The target is the bacterial 3-phenylpropionate/trans-cinnamate dioxygenase ferredoxin subunit.

Target sequence: MNMLQWHQVCACDDVDEEDVVEFEHGGKLYAIYHTPSGFYASAGLCTHETARLTEGLVFGEVIECPMHMGRFHIPTGAAKGAPVCVNLVTHPVRIEDGKVFIGLADD

Starting nanobody binder, numbered sequentially: EVQLVESGGGLVQPGRSLTLSCAASGFTFDNVAMGWYRQAPGKQRELVAAIFNNNFEYADSVKGRFTISRDNAKNSIYLQMNSLRPEDTALYYCAIPKNPGGWFTRTNDNVYWGQGTQVTVSS

Here is the predicted structure of the unmutated complex.
Amino acid sequence: MNMLQWHQVCACDDVDEEDVVEFEHGGKLYAIYHTPSGFYASAGLCTHETARLTEGLVFGEVIECPMHMGRFHIPTGAAKGAPVCVNLVTHPVRIEDGKVFIGLADD
Amino acid sequence: EVQLVESGGGLVQPGRSLTLSCAASGFTFDNVAMGWYRQAPGKQRELVAAIFNNNFEYADSVKGRFTISRDNAKNSIYLQMNSLRPEDTALYYCAIPKNPGGWFTRTNDNVYWGQGTQVTVSS
Repeated sequence: MNMLQWHQVCACDDVDEEDVVEFEHGGKLYAIYHTPSGFYASAGLCTHETARLTEGLVFGEVIECPMHMGRFHIPTGAAKGAPVCVNLVTHPVRIEDGKVFIGLADD
Repeated sequence: EVQLVESGGGLVQPGRSLTLSCAASGFTFDNVAMGWYRQAPGKQRELVAAIFNNNFEYADSVKGRFTISRDNAKNSIYLQMNSLRPEDTALYYCAIPKNPGGWFTRTNDNVYWGQGTQVTVSS
């Protein structure tokens, strides 16, 4: 088990509904989404290839990868079928004072 | 319906240990944070410990004494409480955020709560 540390990503207003922003930490990329149901975070790269999810399309609660049109359910990371079959790793999000934080474990 | 059932509370002397359990049902357990809050008489409810996958968070007042753990097969979390102090006396609640990817805040009204289990540490 690893202790979570919280990193400020952006203001809530920086991400429009059905949009995504990138956050870099520790040499890794993360995607932070604003969906109709709230804010969420996942690994920033598609599991099929190394395409950046922030270059994809947020559509409702789904992120579509830009390279091969793979789709994932944003809140859970679940792969929604071919070409993707491996789920995204998700990370917890905290909203505090109008700011978005991502919870990451120490390596 | 989400249901949370806490157990394991009781009356103990200072320095002793207790293990709290929370059994959850009525939801899919994957990628859902679970945690423990406590409320002492006359105080606001505070987050004690939380777990998401293999990651955790503790209140400063319990670090090194309390350990949260999770058994996905039983849809349960546990709180091992060692070196109990009178200040740990409180009603302990199991909690789950209502949003699947959500986390806990100090004043989180958007959680499912159990009924709580009383821990009393008498000097």

All structures and outcomes here come from computed predictions of the interface, not from measurements.

## Step 1: Aspartate and tyrosine

What happens when the binder changes F to D at position 56, in the CDR2 loop, and W to Y at position 103, in CDR3? The variant scores below the start, which remains the working design. Both mutations reduce aromatic surface, but neither design docks reliably enough for contacts to explain the drop.

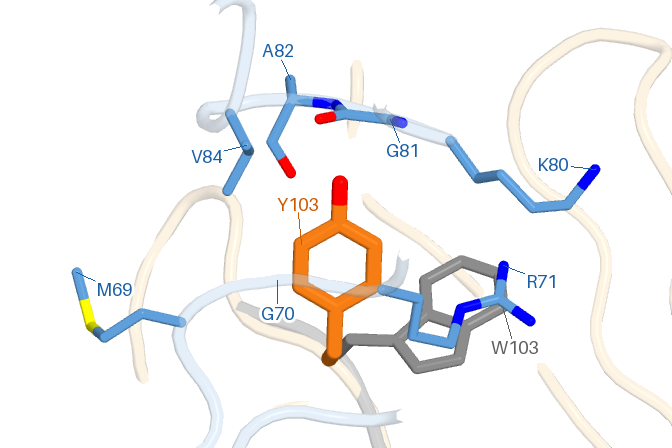
W to Y at position 103 near target M69, R71 and V84, with the old binder overlaid on the new pose (old side chain gray, new orange, target blue). These views use one predicted model apiece and draw its polar contacts as dashes; the text counts only contacts that most of the models share.

## Step 2: Rings in CDR2

How about N to Y at position 54 and F to W at position 56? The modelled interaction gets weaker, so the start stays. This pair adds aromatic bulk, but the binder's placement is still too uncertain to say why it fares worse.

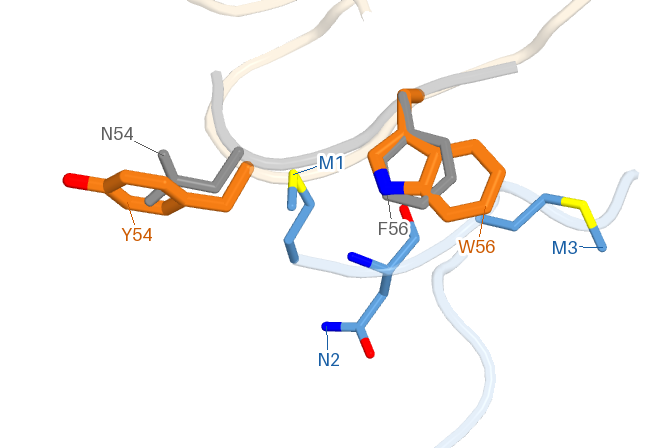
N to Y at position 54 and F to W at position 56, beside target M1, N2 and M3.

## Step 3: A hydroxyl and a longer amide

Do F to Y at position 52 and N to Q at position 99 matter? These conservative mutations are predicted to be tolerated, with no clear gain. The docking remains unsettled, and neither is kept.

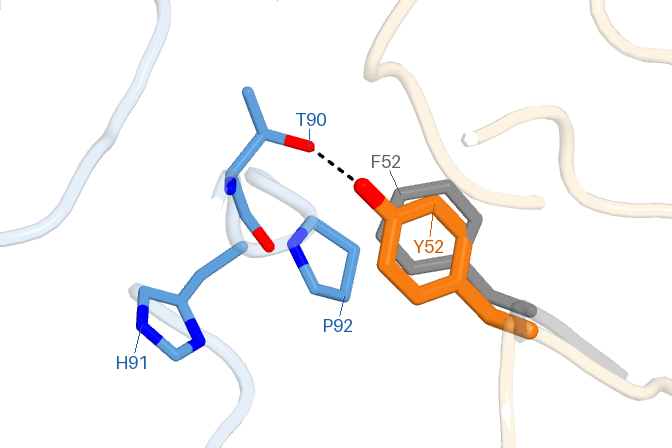
F to Y at position 52, near target T90, H91 and P92.

## Step 4: Valine and glycine

What comes of trimming CDR2 with F to V at position 52 and N to G at position 55? The pair is predicted to be advantageous and enters the working design.

The binder now has a credible placement. V52 makes no consistent contact, while G55 brushes target M1, N2, L4 and A105. Glycine may let the loop fit against the target's chain ends, though the two mutations are not tested separately.

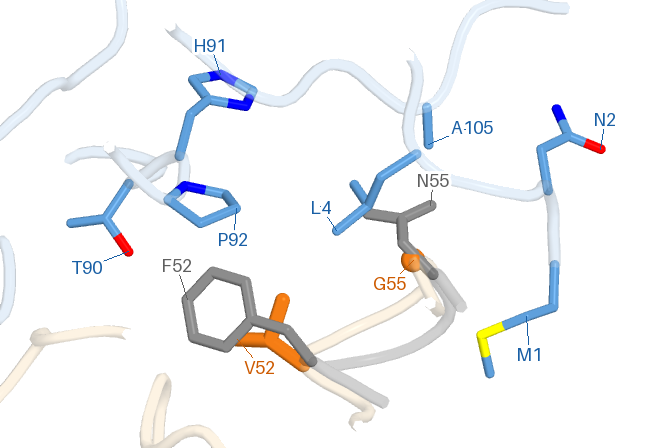
F to V at position 52 and N to G at position 55, with target N2, L4, H91 and P92.

## Step 5: Serine and arginine

How does the design take N to S at position 54 and E to R at position 57? It scores far below the working design, and both are discarded.

Binder N54 had a backbone hydrogen bond with target N2, while E57 bonded to and rested against target W6 and formed a salt bridge with target R94. The variant cannot be placed reliably. Repulsion between the two arginines is a plausible contributor.

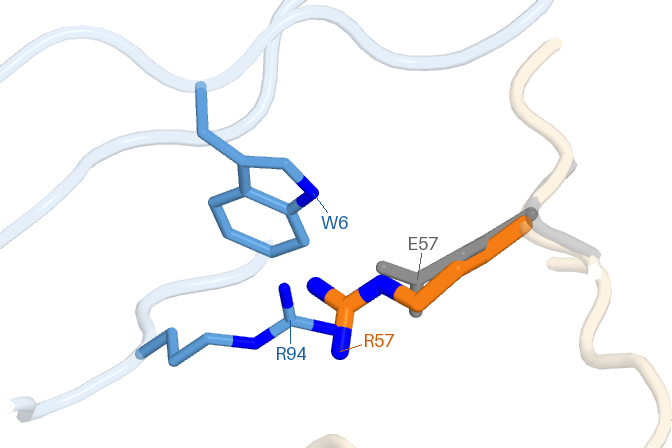
E to R at position 57, overlaid on the earlier pose beside target W6 and R94.

## Step 6: Tryptophan and asparagine

What do I to W at position 51 and R to N at position 106 do? The variant scores about level, leaving the working design unchanged.

Either side chain at 51 lies against target M1, and neither at 106 holds a contact. Binder N31, in CDR1, gains hydrogen bonds to target L88 and T90, without a net benefit.

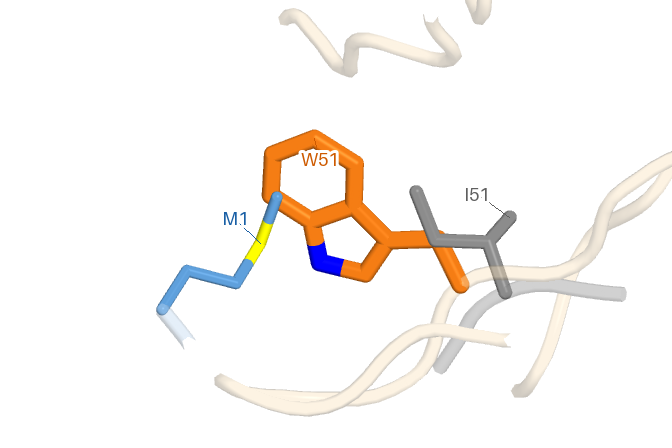
I to W at position 51, next to target M1.

## Step 7: Phenylalanine and aspartate

Where do V to F at position 52 and N to D at position 54 lead? They are predicted to stabilize the complex, and both carry forward.

The restored F52 reaches target T90, H91 and P92, which valine did not. D54 retains the backbone bond with target N2, and binder N31 gains bonds to the backbone of target L88 and T90. The ring's packing seems the likelier cause, which would suggest that glycine drove step 4.

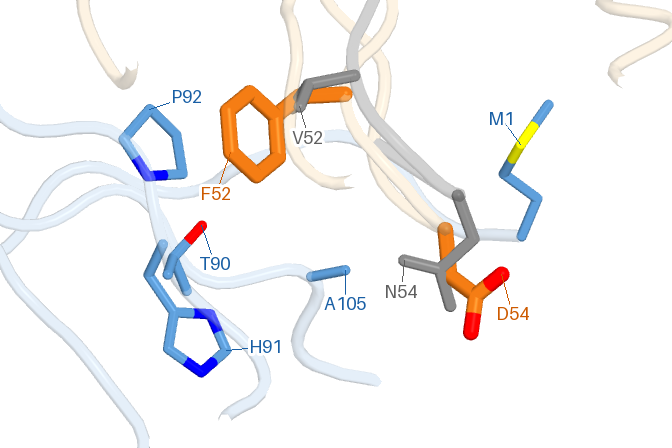
V to F at position 52 and N to D at position 54, with target M1, T90, H91 and P92.

## Step 8: A shorter acid and a leucine

What about E to D at position 57 with G to L at position 102? The modelled interaction gets stronger, making this the working design.

D57 trades the salt bridge with target R94 for a hydrogen bond to target W6. In CDR3, L102 settles against target Y40, where glycine had no lasting contact, and binder W103 gains a backbone bond with target V93. Added hydrophobic packing may outweigh the lost charge pair.

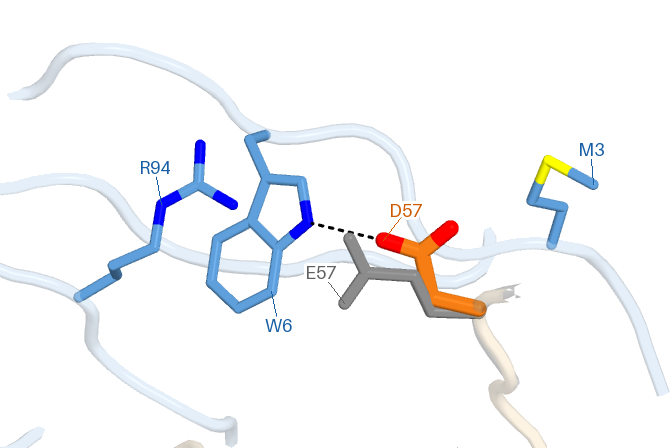
E to D at position 57, near target M3, W6 and R94.

## Step 9: Aspartate and serine

How does CDR2 respond to N to D at position 53 and G to S at position 55? The pair is predicted to be very damaging and is dropped.

N53 was hydrogen-bonded to the backbone of target T90. Aspartate loses that contact, perhaps because it lacks the amide's donor group. S55 presses against target L4, which glycine only grazed, and binder N31 loses its bonds to target L88 and T90.

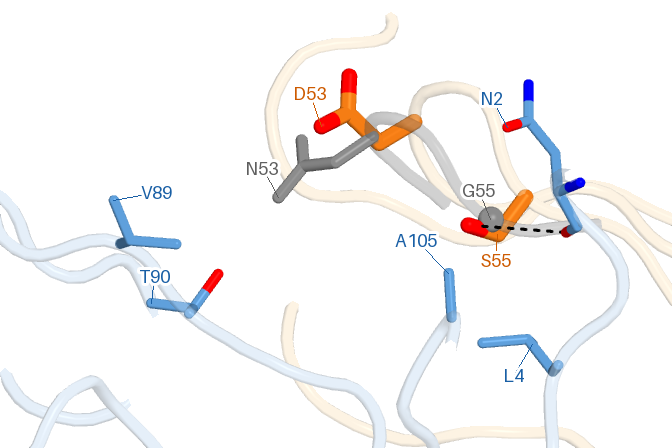
N to D at position 53 and G to S at position 55, with target L4, V89 and T90.

## Step 10: Serine and isoleucine

What follows from F to S at position 52 and D to I at position 54? The modelled interaction gets much weaker, so neither stays.

Serine gives up the ring's packing on target T90 through P92. I54 meets target L4, H91 and P92 but lacks the backbone bond with target N2, and binder N31 lets go of target L88 and T90. Nearby hydrophobic contact apparently cannot stand in for the ring.

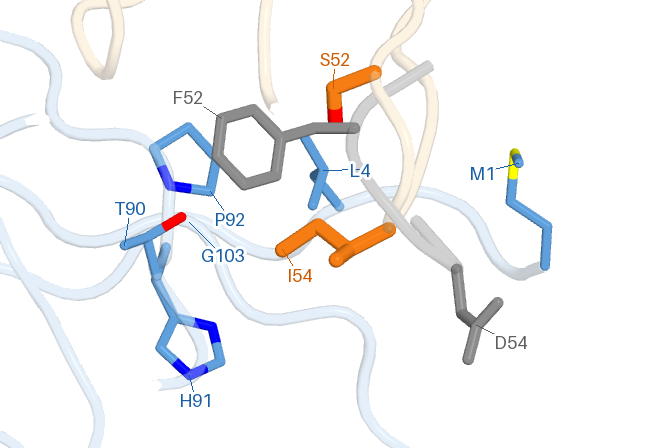
F to S at position 52 and D to I at position 54, among target M1, L4, H91 and P92.

## Step 11: Replacing glycines

What is the effect of G to L at position 55 and G to F at position 101? They are predicted to destabilize the complex greatly, and the working design stands.

Both glycines made only light contact. L55 now leans on target N2, L4 and P92, and F101 on target P75 and T76, but the binder shifts and its N31 loses bonds to the backbone of target T76, L88 and T90. There may be too little room for these side chains in the earlier placement.

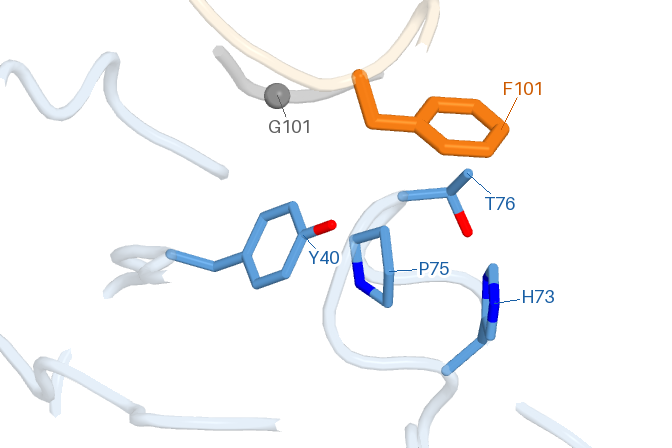
G to F at position 101, near target Y40, P75 and T76.

## Step 12: Glutamine and tyrosine

How do N to Q at position 99 and L to Y at position 102 fare? The variant scores above the working design and replaces it.

N99 only skimmed target S37 and Y40, whereas the longer Q99 hydrogen-bonds to both. Y102 extends leucine's packing on target Y40 to F39 and V93 and bonds to the F39 backbone. Binder G101 gains a backbone bond with target V93, although D57 loses its bond to target W6. Glutamine brought no gain in step 3, so any benefit may depend on its surroundings.

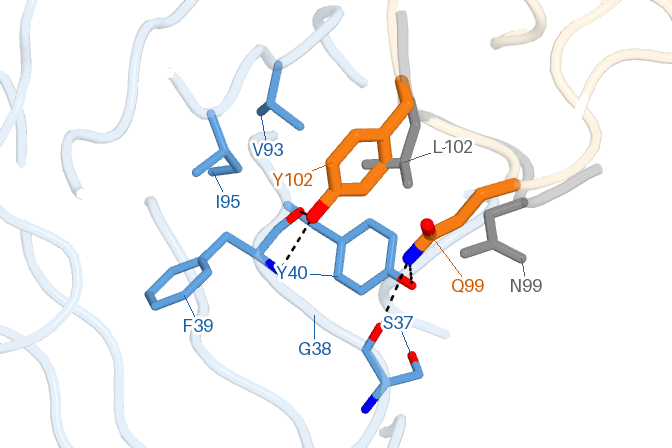
N to Q at position 99 and L to Y at position 102, with target S37, F39, Y40 and V93.

## Step 13: Isoleucine and glutamine

What changes with F to I at position 52 and D to Q at position 54? The modelled interaction gets weaker, and the pair is set aside.

Q54 bonds to the backbone of target T90, whereas D54 by now makes only glancing contacts. However, I52 retains just target P92 from the ring's footprint, and binder N31 loses bonds to target T76 and L88. Those losses probably outweigh the new bond.

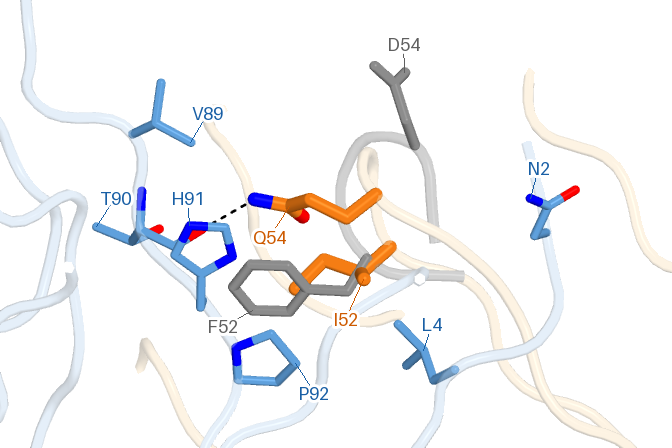
F to I at position 52 and D to Q at position 54, beside target T90, H91 and P92.

## Step 14: Replacing acids

What if CDR2 takes D to Y at position 54 and D to N at position 57? The result scores far below the working design, which keeps both aspartates.

The acids hardly engaged the target. Y54 fits against target L4, H91, L104 and A105 and adds hydrogen bonds, while N57 bonds to target L4 and W6. Yet binder N31 loses bonds to the backbone of target L88 and T90, so local gains may come at the neighbouring loop's expense.

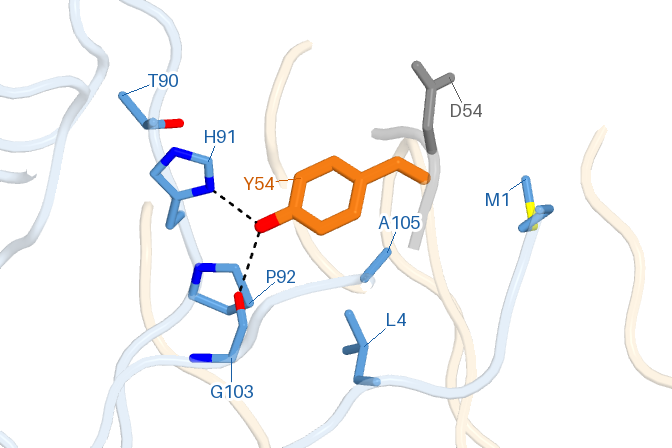
D to Y at position 54, among target L4, H91, G103 and A105.

## Step 15: Arginine and tyrosine

How do F to R at position 56 and W to Y at position 103 compare? They are predicted to be severely damaging and are not adopted.

The backbone bonds survive at both sites. But R56 loses phenylalanine's packing on target M1 through M3, and Y103 loses tryptophan's contact with target R94. Binder Y58 picks up target M1 and M3, seemingly too little compensation.

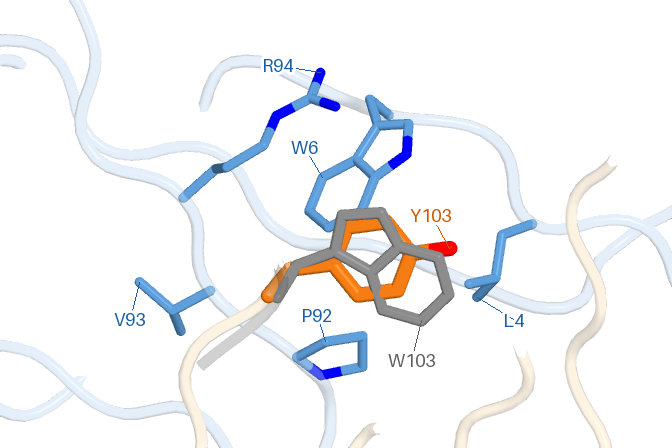
W to Y at position 103, with target L4, W6, P92 and R94.

## Step 16: Leucine and tryptophan

What results from F to L at position 52 and F to W at position 104? The modelled interaction gets far weaker, and both phenylalanines stay.

Binder F52 covered target T90 through P92, while F104 scarcely reached target R94. Losing the ring at 52 may matter, but the variant has no dependable placement from which to tell.

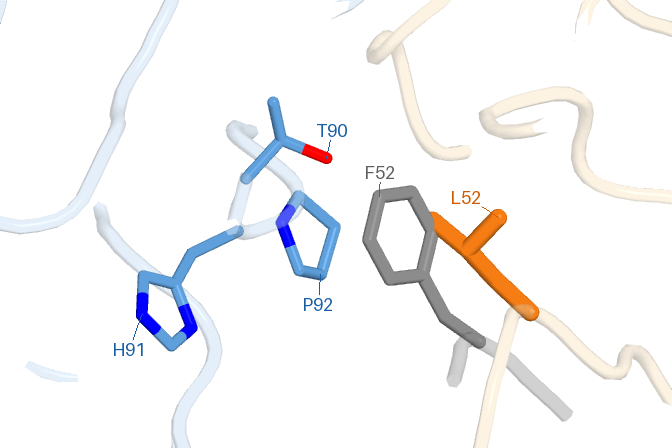
F to L at position 52, near target T90, H91 and P92.

## Step 17: Proline and leucine

How does CDR3 handle G to P at position 101 and W to L at position 103? The pair is predicted to destabilize the complex sharply and is rejected.

Both original residues made backbone bonds with target V93, and the variant no longer docks convincingly. Proline lacks a backbone NH, and leucine offers less surface than tryptophan spread over target L4, W6, P92 and R94. Either could contribute.

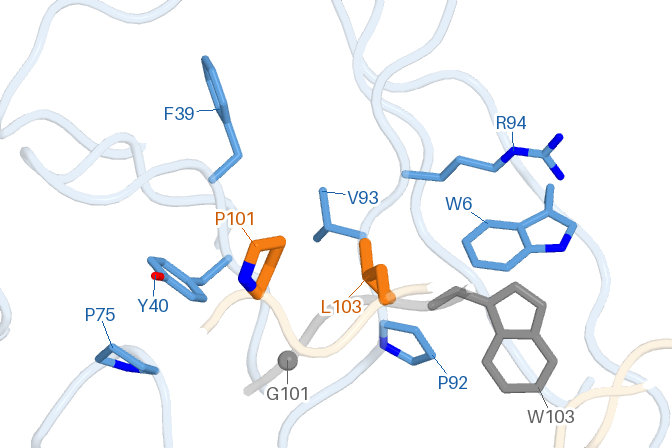
G to P at position 101 and W to L at position 103, with target W6, P92, V93 and R94.

## What the predictions favor

The best design comes from step 12 and scores far above the start. It carries N to D at position 54, N to G at 55, E to D at 57, N to Q at 99 and G to Y at 102.

Its sequence: EVQLVESGGGLVQPGRSLTLSCAASGFTFDNVAMGWYRQAPGKQRELVAAIFNDGFDYADSVKGRFTISRDNAKNSIYLQMNSLRPEDTALYYCAIPKQPGYWFTRTNDNVYWGQGTQVTVSS

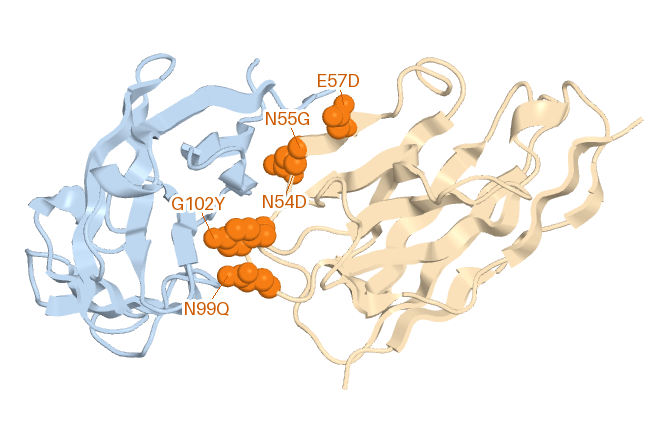
The final complex, with the target pale blue, the binder pale orange and side chains that differ from the start as orange spheres.

Because mutations come in pairs, individual roles are inferred. The predictions favor aromatic binder residues: F52 on target T90 through P92, F56 on the target's N-terminus, Y102 on target F39, Y40 and V93, and W103 across target L4, W6, P92 and R94. Binder P100 adds packing on target P75 and T76.

Around these, they favor amides at binder positions 31, 53 and 99 that bond to the target's backbone, glycine at 55 and 101, and backbone pairing with target N2, L4 and V93. They argue against shrinking the key aromatics, replacing those glycines, adding bulk at 54, or putting an acid at 53 or a positive charge at 57. New contacts are generally a poor trade when they cost binder N31 its hold on the target.